# Fitting a helical minibinder to a response regulator domain

How does a small protein grip a surface that is part grease and part charge? This site sets leucine, methionine and valine close to aspartate and glutamate, so a partner has to cover hydrocarbon without stranding acidic groups away from water. The target is a response regulatory domain-containing protein from Methylobacteriaceae, and the binder is an 81-residue minibinder.

Target sequence: MQQTVSSGGAYGVQVLIAGRHKQWRDDVAAQLRRAGFAPTTVDCGVDAMTVLALGLPVDVLVTESSLSGELGSVELALEARALRPDLPIILASDGCREQVEAAELQADDLYVVAAERTDAVASTVREALNARI

Starting binder: PSERERIVASNLAMVENFVGIATTYALRRISRKNAEELVSELRKKAIEAAYQAESFDEFISAARDIFEEFLRKVKELKAAQ

Modelled complex:
């Protein structure tokens, strides 16, 4: 029963974590697992968008403001919202230009946490899911 | 169906979502003709990858490479318009 491969959220809330820094991704994933969520990590925006584009289950997107490659966090958020208008998106930011640009993308579901506060991500995920209709 | 056949079928089903998303992305940025050409190329590569990958992880990795190249080409064409 407890398969590691995601199959449409049958075992838990699916959280996609996109971040450039491995320690950050690992810390956030560990916090989310402890909270009962099912995290999947990717290290760049292209990988995150590929997961979404392939139709894999994702109930919440958590993105670090720093992402490598062709899709930065702002473009990732834009494309993820276009694909799933109701998808909660959490931006892990230090209050810089990227936070301002994410706010200009503006979505009612956009949540911001300080990137260094990895312990706060699980509660923010829960808050975002509770507000979702 | 065998396990191999199930993996390929699952990968192929993901290709259709992939193509749809790529199409929407391209049409918002470049002409329909250019979008259709790039999406057709992406679809062909994704189908080939779906048949060749021996696991979901292999397919996802191939799809990532295909998508990255697609994004680069869309951005190059957008800049040239």

All the structures and binding effects here are computed, and none is measured.

The binder presents helices 1 and 3 to the target. Its Met14, Asn17, Phe18, Phe59, Ile60 and Ala63 surround target Leu54, while its Arg29, Arg64 and Lys75 form salt bridges with the acidic residues. Each mutant is made from, and judged against, the best design so far, which we call the parent sequence.

## F67Y

True or false: compared with the parent sequence, F67Y changes binding very little. False; predicted binding deteriorates sharply. Binder Phe67, on helix 3, rests against target Met49, and with tyrosine there the binder can no longer be placed reliably. The added hydroxyl may be too polar, or reach too far, for this spot.

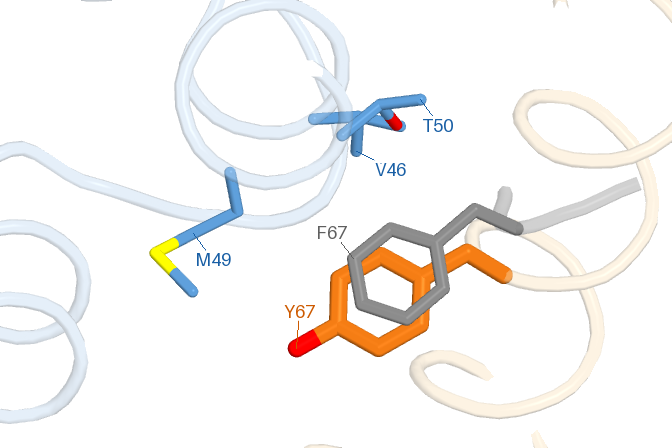
F67Y, with the old side chain in gray, the new one in orange, and target Val46, Met49 and Thr50 in blue. Dashes in these pictures mark polar contacts in a single prediction; the text counts only contacts that most of the models share.

## F18V

Where does the F18V mutant land relative to the parent sequence? Far below it in predicted binding. On helix 1, binder Phe18 covers target Ala53 and Leu54, and its backbone hydrogen-bonds to that of Ala53. The mutant yields no trustworthy complex. Valine is short and branches next to the backbone, so it may both underfill the space and strain the helix.

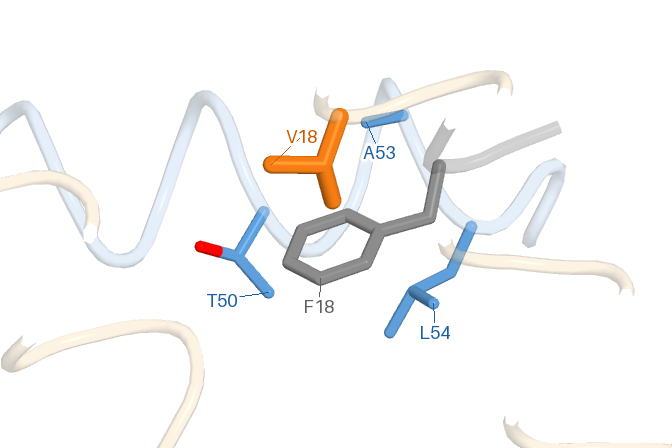
F18V beside target Thr50, Ala53 and Leu54.

## N17I

Would the N17I mutant be preferred for engaging the target? No, the parent sequence is predicted to bind far better. Binder Asn17, on helix 1, lies against target Leu54 and Gly55, whereas isoleucine only grazes target Ala53. Hydrogen bonds from binder Phe18 to target Ala53 and binder Tyr25 to target Glu75 also vanish, suggesting that the branched side chain unseats the helix.

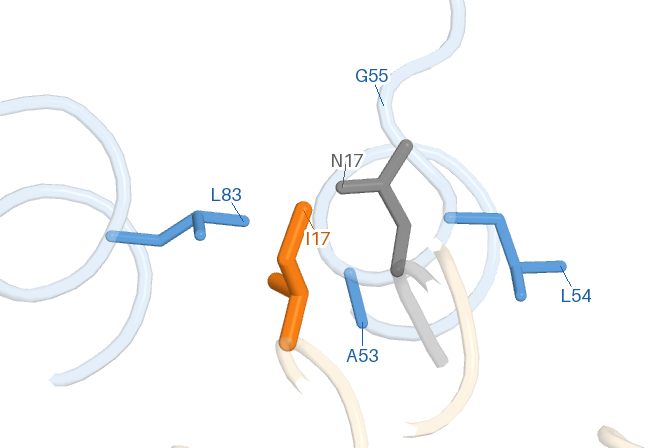
N17I with target Ala53, Leu54, Gly55 and Leu83.

## E68P

Would E68P make the binder better? Probably not; it looks far worse in the model. Proline touches target Val46 just as binder Glu68 does, but binder Lys75 loses its salt bridge to target Glu70. Removing the glutamate may itself be costly, and proline, lacking a backbone NH, may also distort this stretch of helix 3.

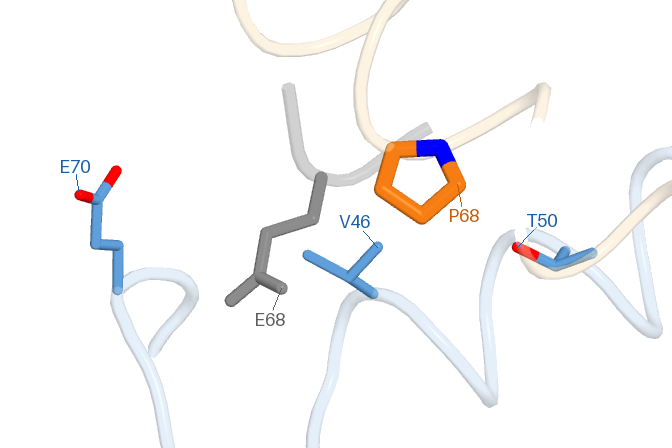
E68P near target Val46, Thr50 and Glu70.

## M14F

Does M14F reduce the binder's affinity? Yes, predicted affinity falls steeply. Like binder Met14, the new ring on helix 1 meets target Leu54 and Leu56. However, binder Asn17 leaves target Gly55, and binder Phe18 loses its backbone hydrogen bond to target Ala53. Flexible methionine plausibly fits where a rigid ring props the surfaces apart.

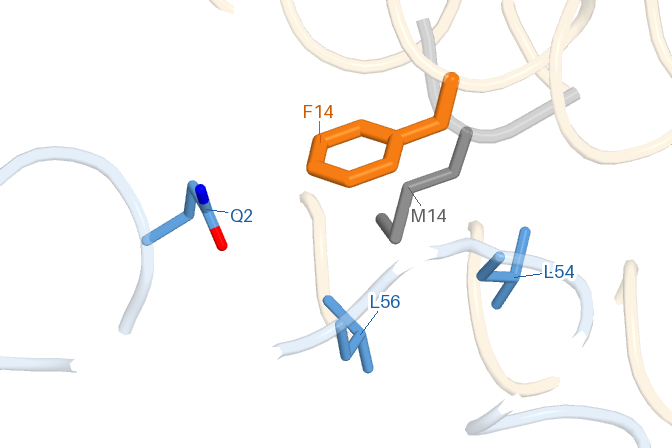
M14F with target Gln2, Leu54 and Leu56.

## E68W

Is binding lower or higher after E68W? Much lower, by prediction. Tryptophan keeps the contact that binder Glu68 makes with target Val46 and adds target Leu71. The contacts do not explain the loss, but they warn us that touching more of the target need not help.

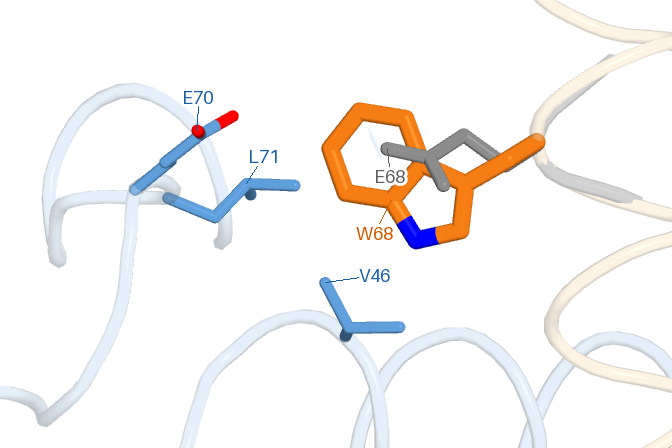
E68W near target Val46, Glu70 and Leu71, with the old binder superimposed on the new pose.

## F67S

True or false: F67S leaves binding much as it is in the parent sequence. False; computed binding is far worse. The ring of binder Phe67 no longer covers target Met49, and no dependable bound arrangement emerges. Serine and tyrosine differ greatly in size but share a hydroxyl, which suggests that this position needs a nonpolar side chain.

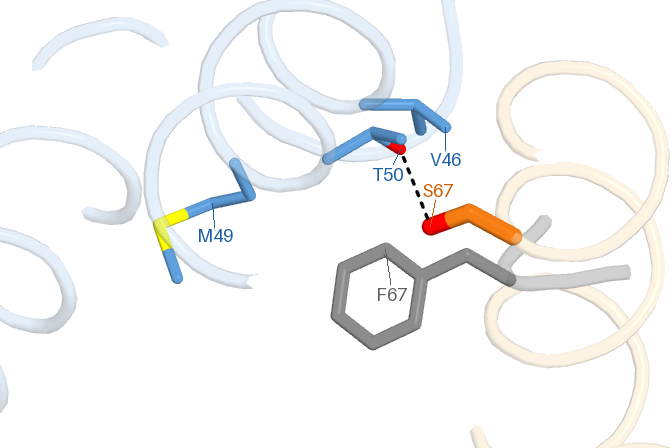
F67S facing target Val46, Met49 and Thr50.

## F59T

Where does F59T stand against the parent sequence? Below it in modelled binding. Binder Phe59, on helix 3, helps enclose target Leu54. Threonine makes no lasting contact with the target, and binder Asn17 slips off target Gly55. The smaller, more polar residue probably leaves the leucine less well covered.

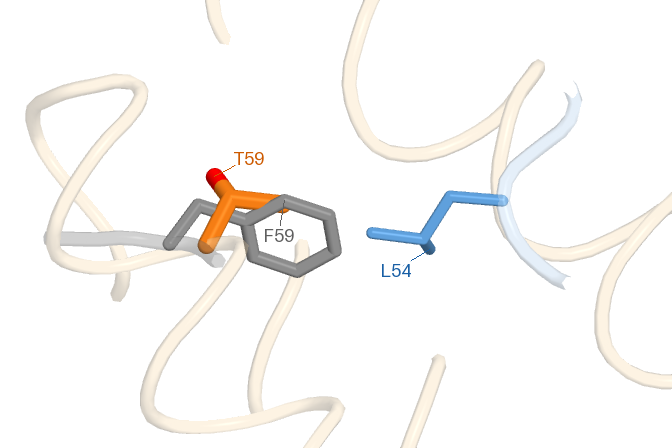
F59T beside target Leu54.

## F67L

Would the F67L mutant be preferred over the parent sequence? Yes, it is predicted to bind better. Where binder Phe67 meets only target Met49, leucine meets Val46, Met49 and Thr50, although binder Asn17 loses touch with target Gly55. A compact, wholly nonpolar side chain seems to nestle into this target helix better than a flat ring. F67L joins the parent sequence.

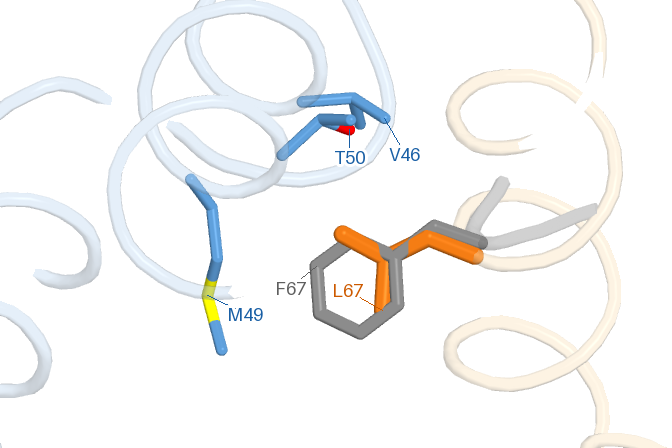
F67L with target Val46, Met49 and Thr50.

## L71F

Would L71F improve the binder? Probably not; its predicted binding is worse. Binder Leu71, on helix 3, now just brushes target Val46 and the target's own Leu71. Phenylalanine presses against both and against target Met49. Crowding near binder Leu67 is possible, but the contacts alone do not account for the decline.

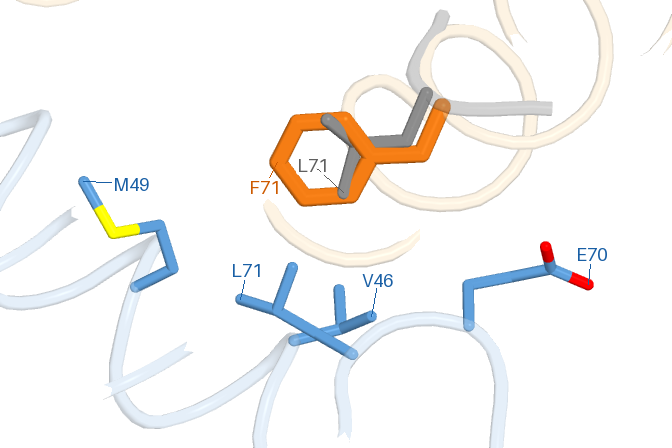
Binder edit L71F among target Val46, Met49, Glu70 and Leu71.

## E68Y

Does E68Y weaken affinity for the target? Yes, computed affinity decreases. Tyrosine retains binder Glu68's contact with target Val46 and also reaches target Glu70. Since proline, tryptophan and tyrosine all lose ground, glutamate may supply something the contacts miss, such as helix stability or a well-hydrated rim.

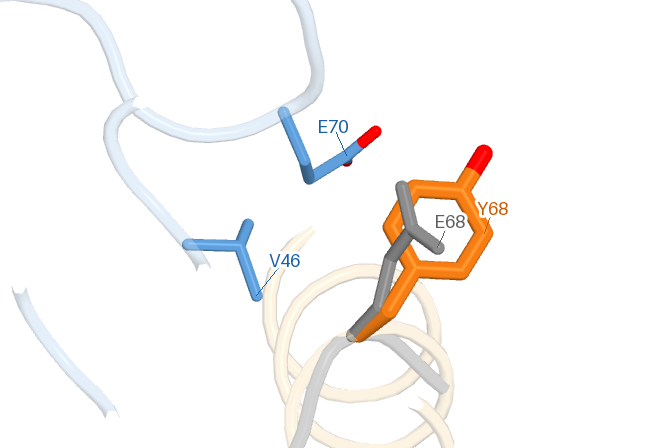
E68Y near target Val46 and Glu70.

## F56L

Is binding lower or higher after F56L? Higher, the model predicts. In the parent sequence, binder Phe56 on helix 3 leans on target Leu56, which the new leucine only skims. Meanwhile, binder Ile60 gains contact with target Leu56, and binder Arg64 with target Thr50. Trimming the ring may let the rest of the helix settle closer. F56L is carried forward with F67L.

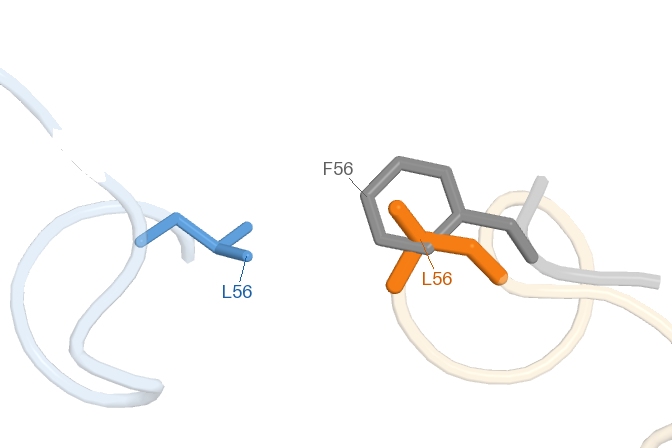
Binder edit F56L beside target Leu56.

## I21F

True or false: relative to the parent sequence, I21F hardly changes binding. False; predicted binding improves. Binder Ile21, on helix 1, touches target Ala53 and Leu83, and phenylalanine keeps both while extending to target Met49. Binder Asn17 also regains target Gly55 and hydrogen-bonds to the backbone of target Leu54. The ring appears to fill spare nonpolar space, and I21F enters the parent sequence.

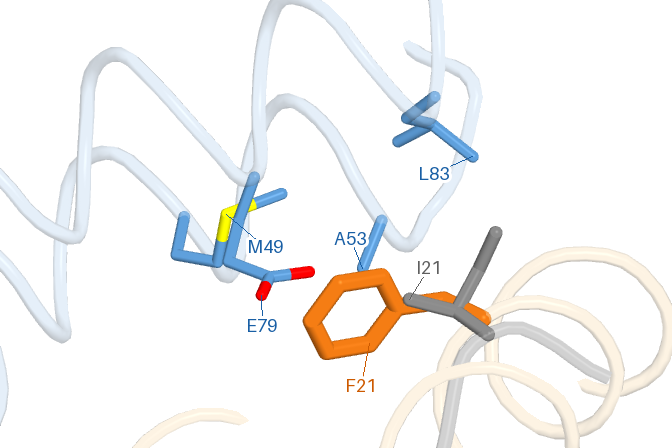
I21F with target Met49, Ala53, Glu79 and Leu83.

## A63M

Where does the A63M mutant land relative to the parent sequence? On par in predicted binding. Alanine and methionine both touch target Leu54 from helix 3. Binder Leu71 picks up target Glu70, while binder Phe18 stops resting on target Ala53. The longer side chain seems to be accommodated without net benefit, so Ala63 stays.

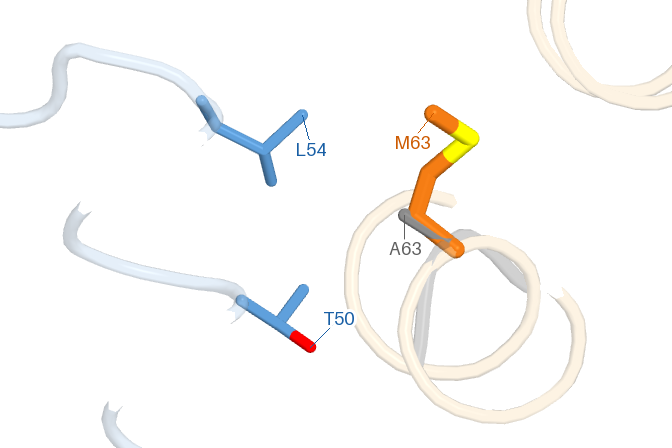
A63M beside target Thr50 and Leu54.

## F18L

Would F18L be preferred for engaging the target? No; neither mutant nor parent sequence is predicted to bind better. Leucine keeps binder Phe18's contact with target Leu54 and its backbone hydrogen bond to target Ala53, but not its packing against Ala53. Binder Arg72 gains target Glu70, and binder Leu67 loses target Val46. Recalling valine, we can infer that reach and helix compatibility matter here more than aromaticity. Phe18 is retained.

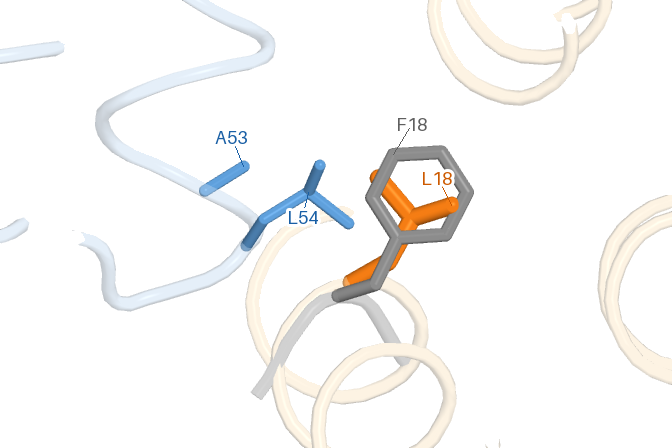
F18L with target Ala53 and Leu54.

## R64P

Would R64P make the binder better? Probably not; modelled binding looks unchanged. Proline keeps binder Arg64's packing against target Asp47 and Thr50 but gives up the salt bridge to Asp47. Binder Ile60 gains target Leu54, while binder Met14 loses target Leu56. The salt bridge appears dispensable, and helix 3 seems to tolerate proline better here than at position 68. Arg64 remains.

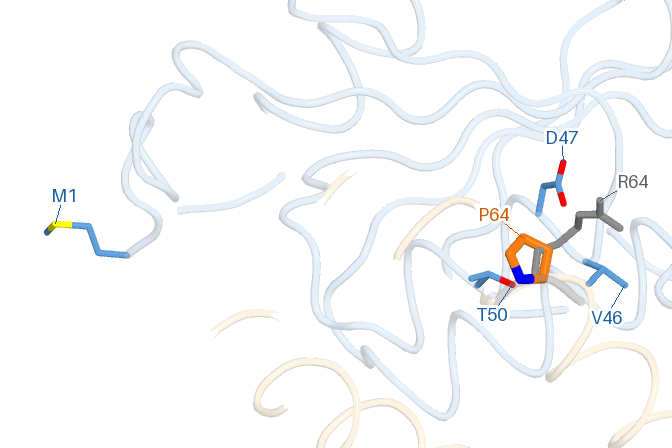
R64P near target Met1, Val46, Asp47 and Thr50.

## R28E

Does R28E reduce the binder's affinity? No, predicted affinity holds steady. Binder Arg28, on helix 1, forms a salt bridge with target Glu79, so the edit puts two negative charges close together. Binder Phe18 also loses its packing against target Ala53. The contacts do not explain this tolerance, though water may screen the repulsion. The parent sequence keeps Arg28.

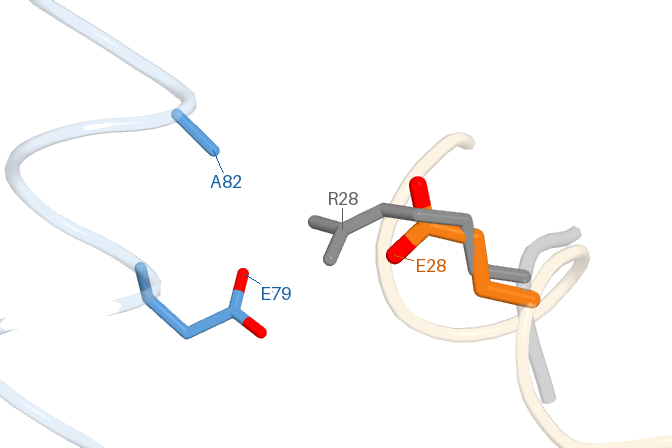
R28E beside target Glu79 and Ala82.

## I21F+F56L+F67L

The best design overall is I21F+F56L+F67L. It is predicted to bind far better than the start, and its interface is modelled with confidence.

Final binder: PSERERIVASNLAMVENFVGFATTYALRRISRKNAEELVSELRKKAIEAAYQAESLDEFISAARDILEEFLRKVKELKAAQ

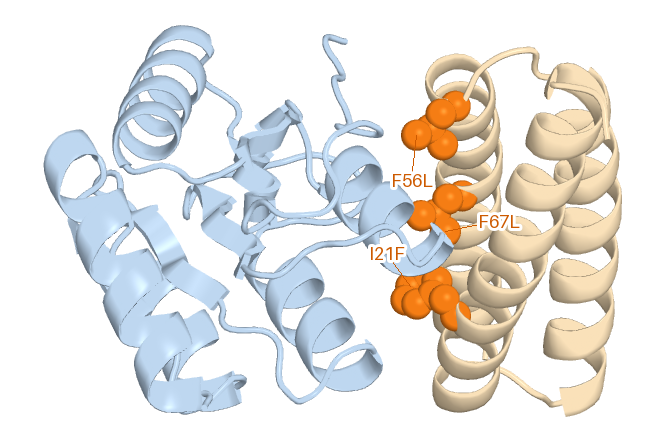
The whole final complex, with the target in pale blue, the binder in pale orange and the side chains that differ from the start as orange spheres.

So what does this target want from a binder? The predictions favor a nonpolar center with carefully sized side chains. Binder position 67 does best with leucine against target Val46, Met49 and Thr50, and position 21 with phenylalanine against target Met49, Ala53 and Leu83. At binder position 56, leucine is favored over the bulkier ring. Around target Leu54, the favored binder residues are flexible Met14, polar Asn17, large Phe59, and phenylalanine or leucine at 18, with its backbone hydrogen bond to target Ala53 intact.

At the acidic rim, the salt bridges of binder Arg28 and Arg64 can each be lost at little predicted cost. Binder Tyr25, Arg29 and Lys75 all engage target Glu75, but no mutant tests their importance. On the binder, the predictions argue against tyrosine or serine at 67, the β-branched replacements tried at 17, 18 and 59, phenylalanine at 14 or 71, and trading Glu68 for proline or a large aromatic residue.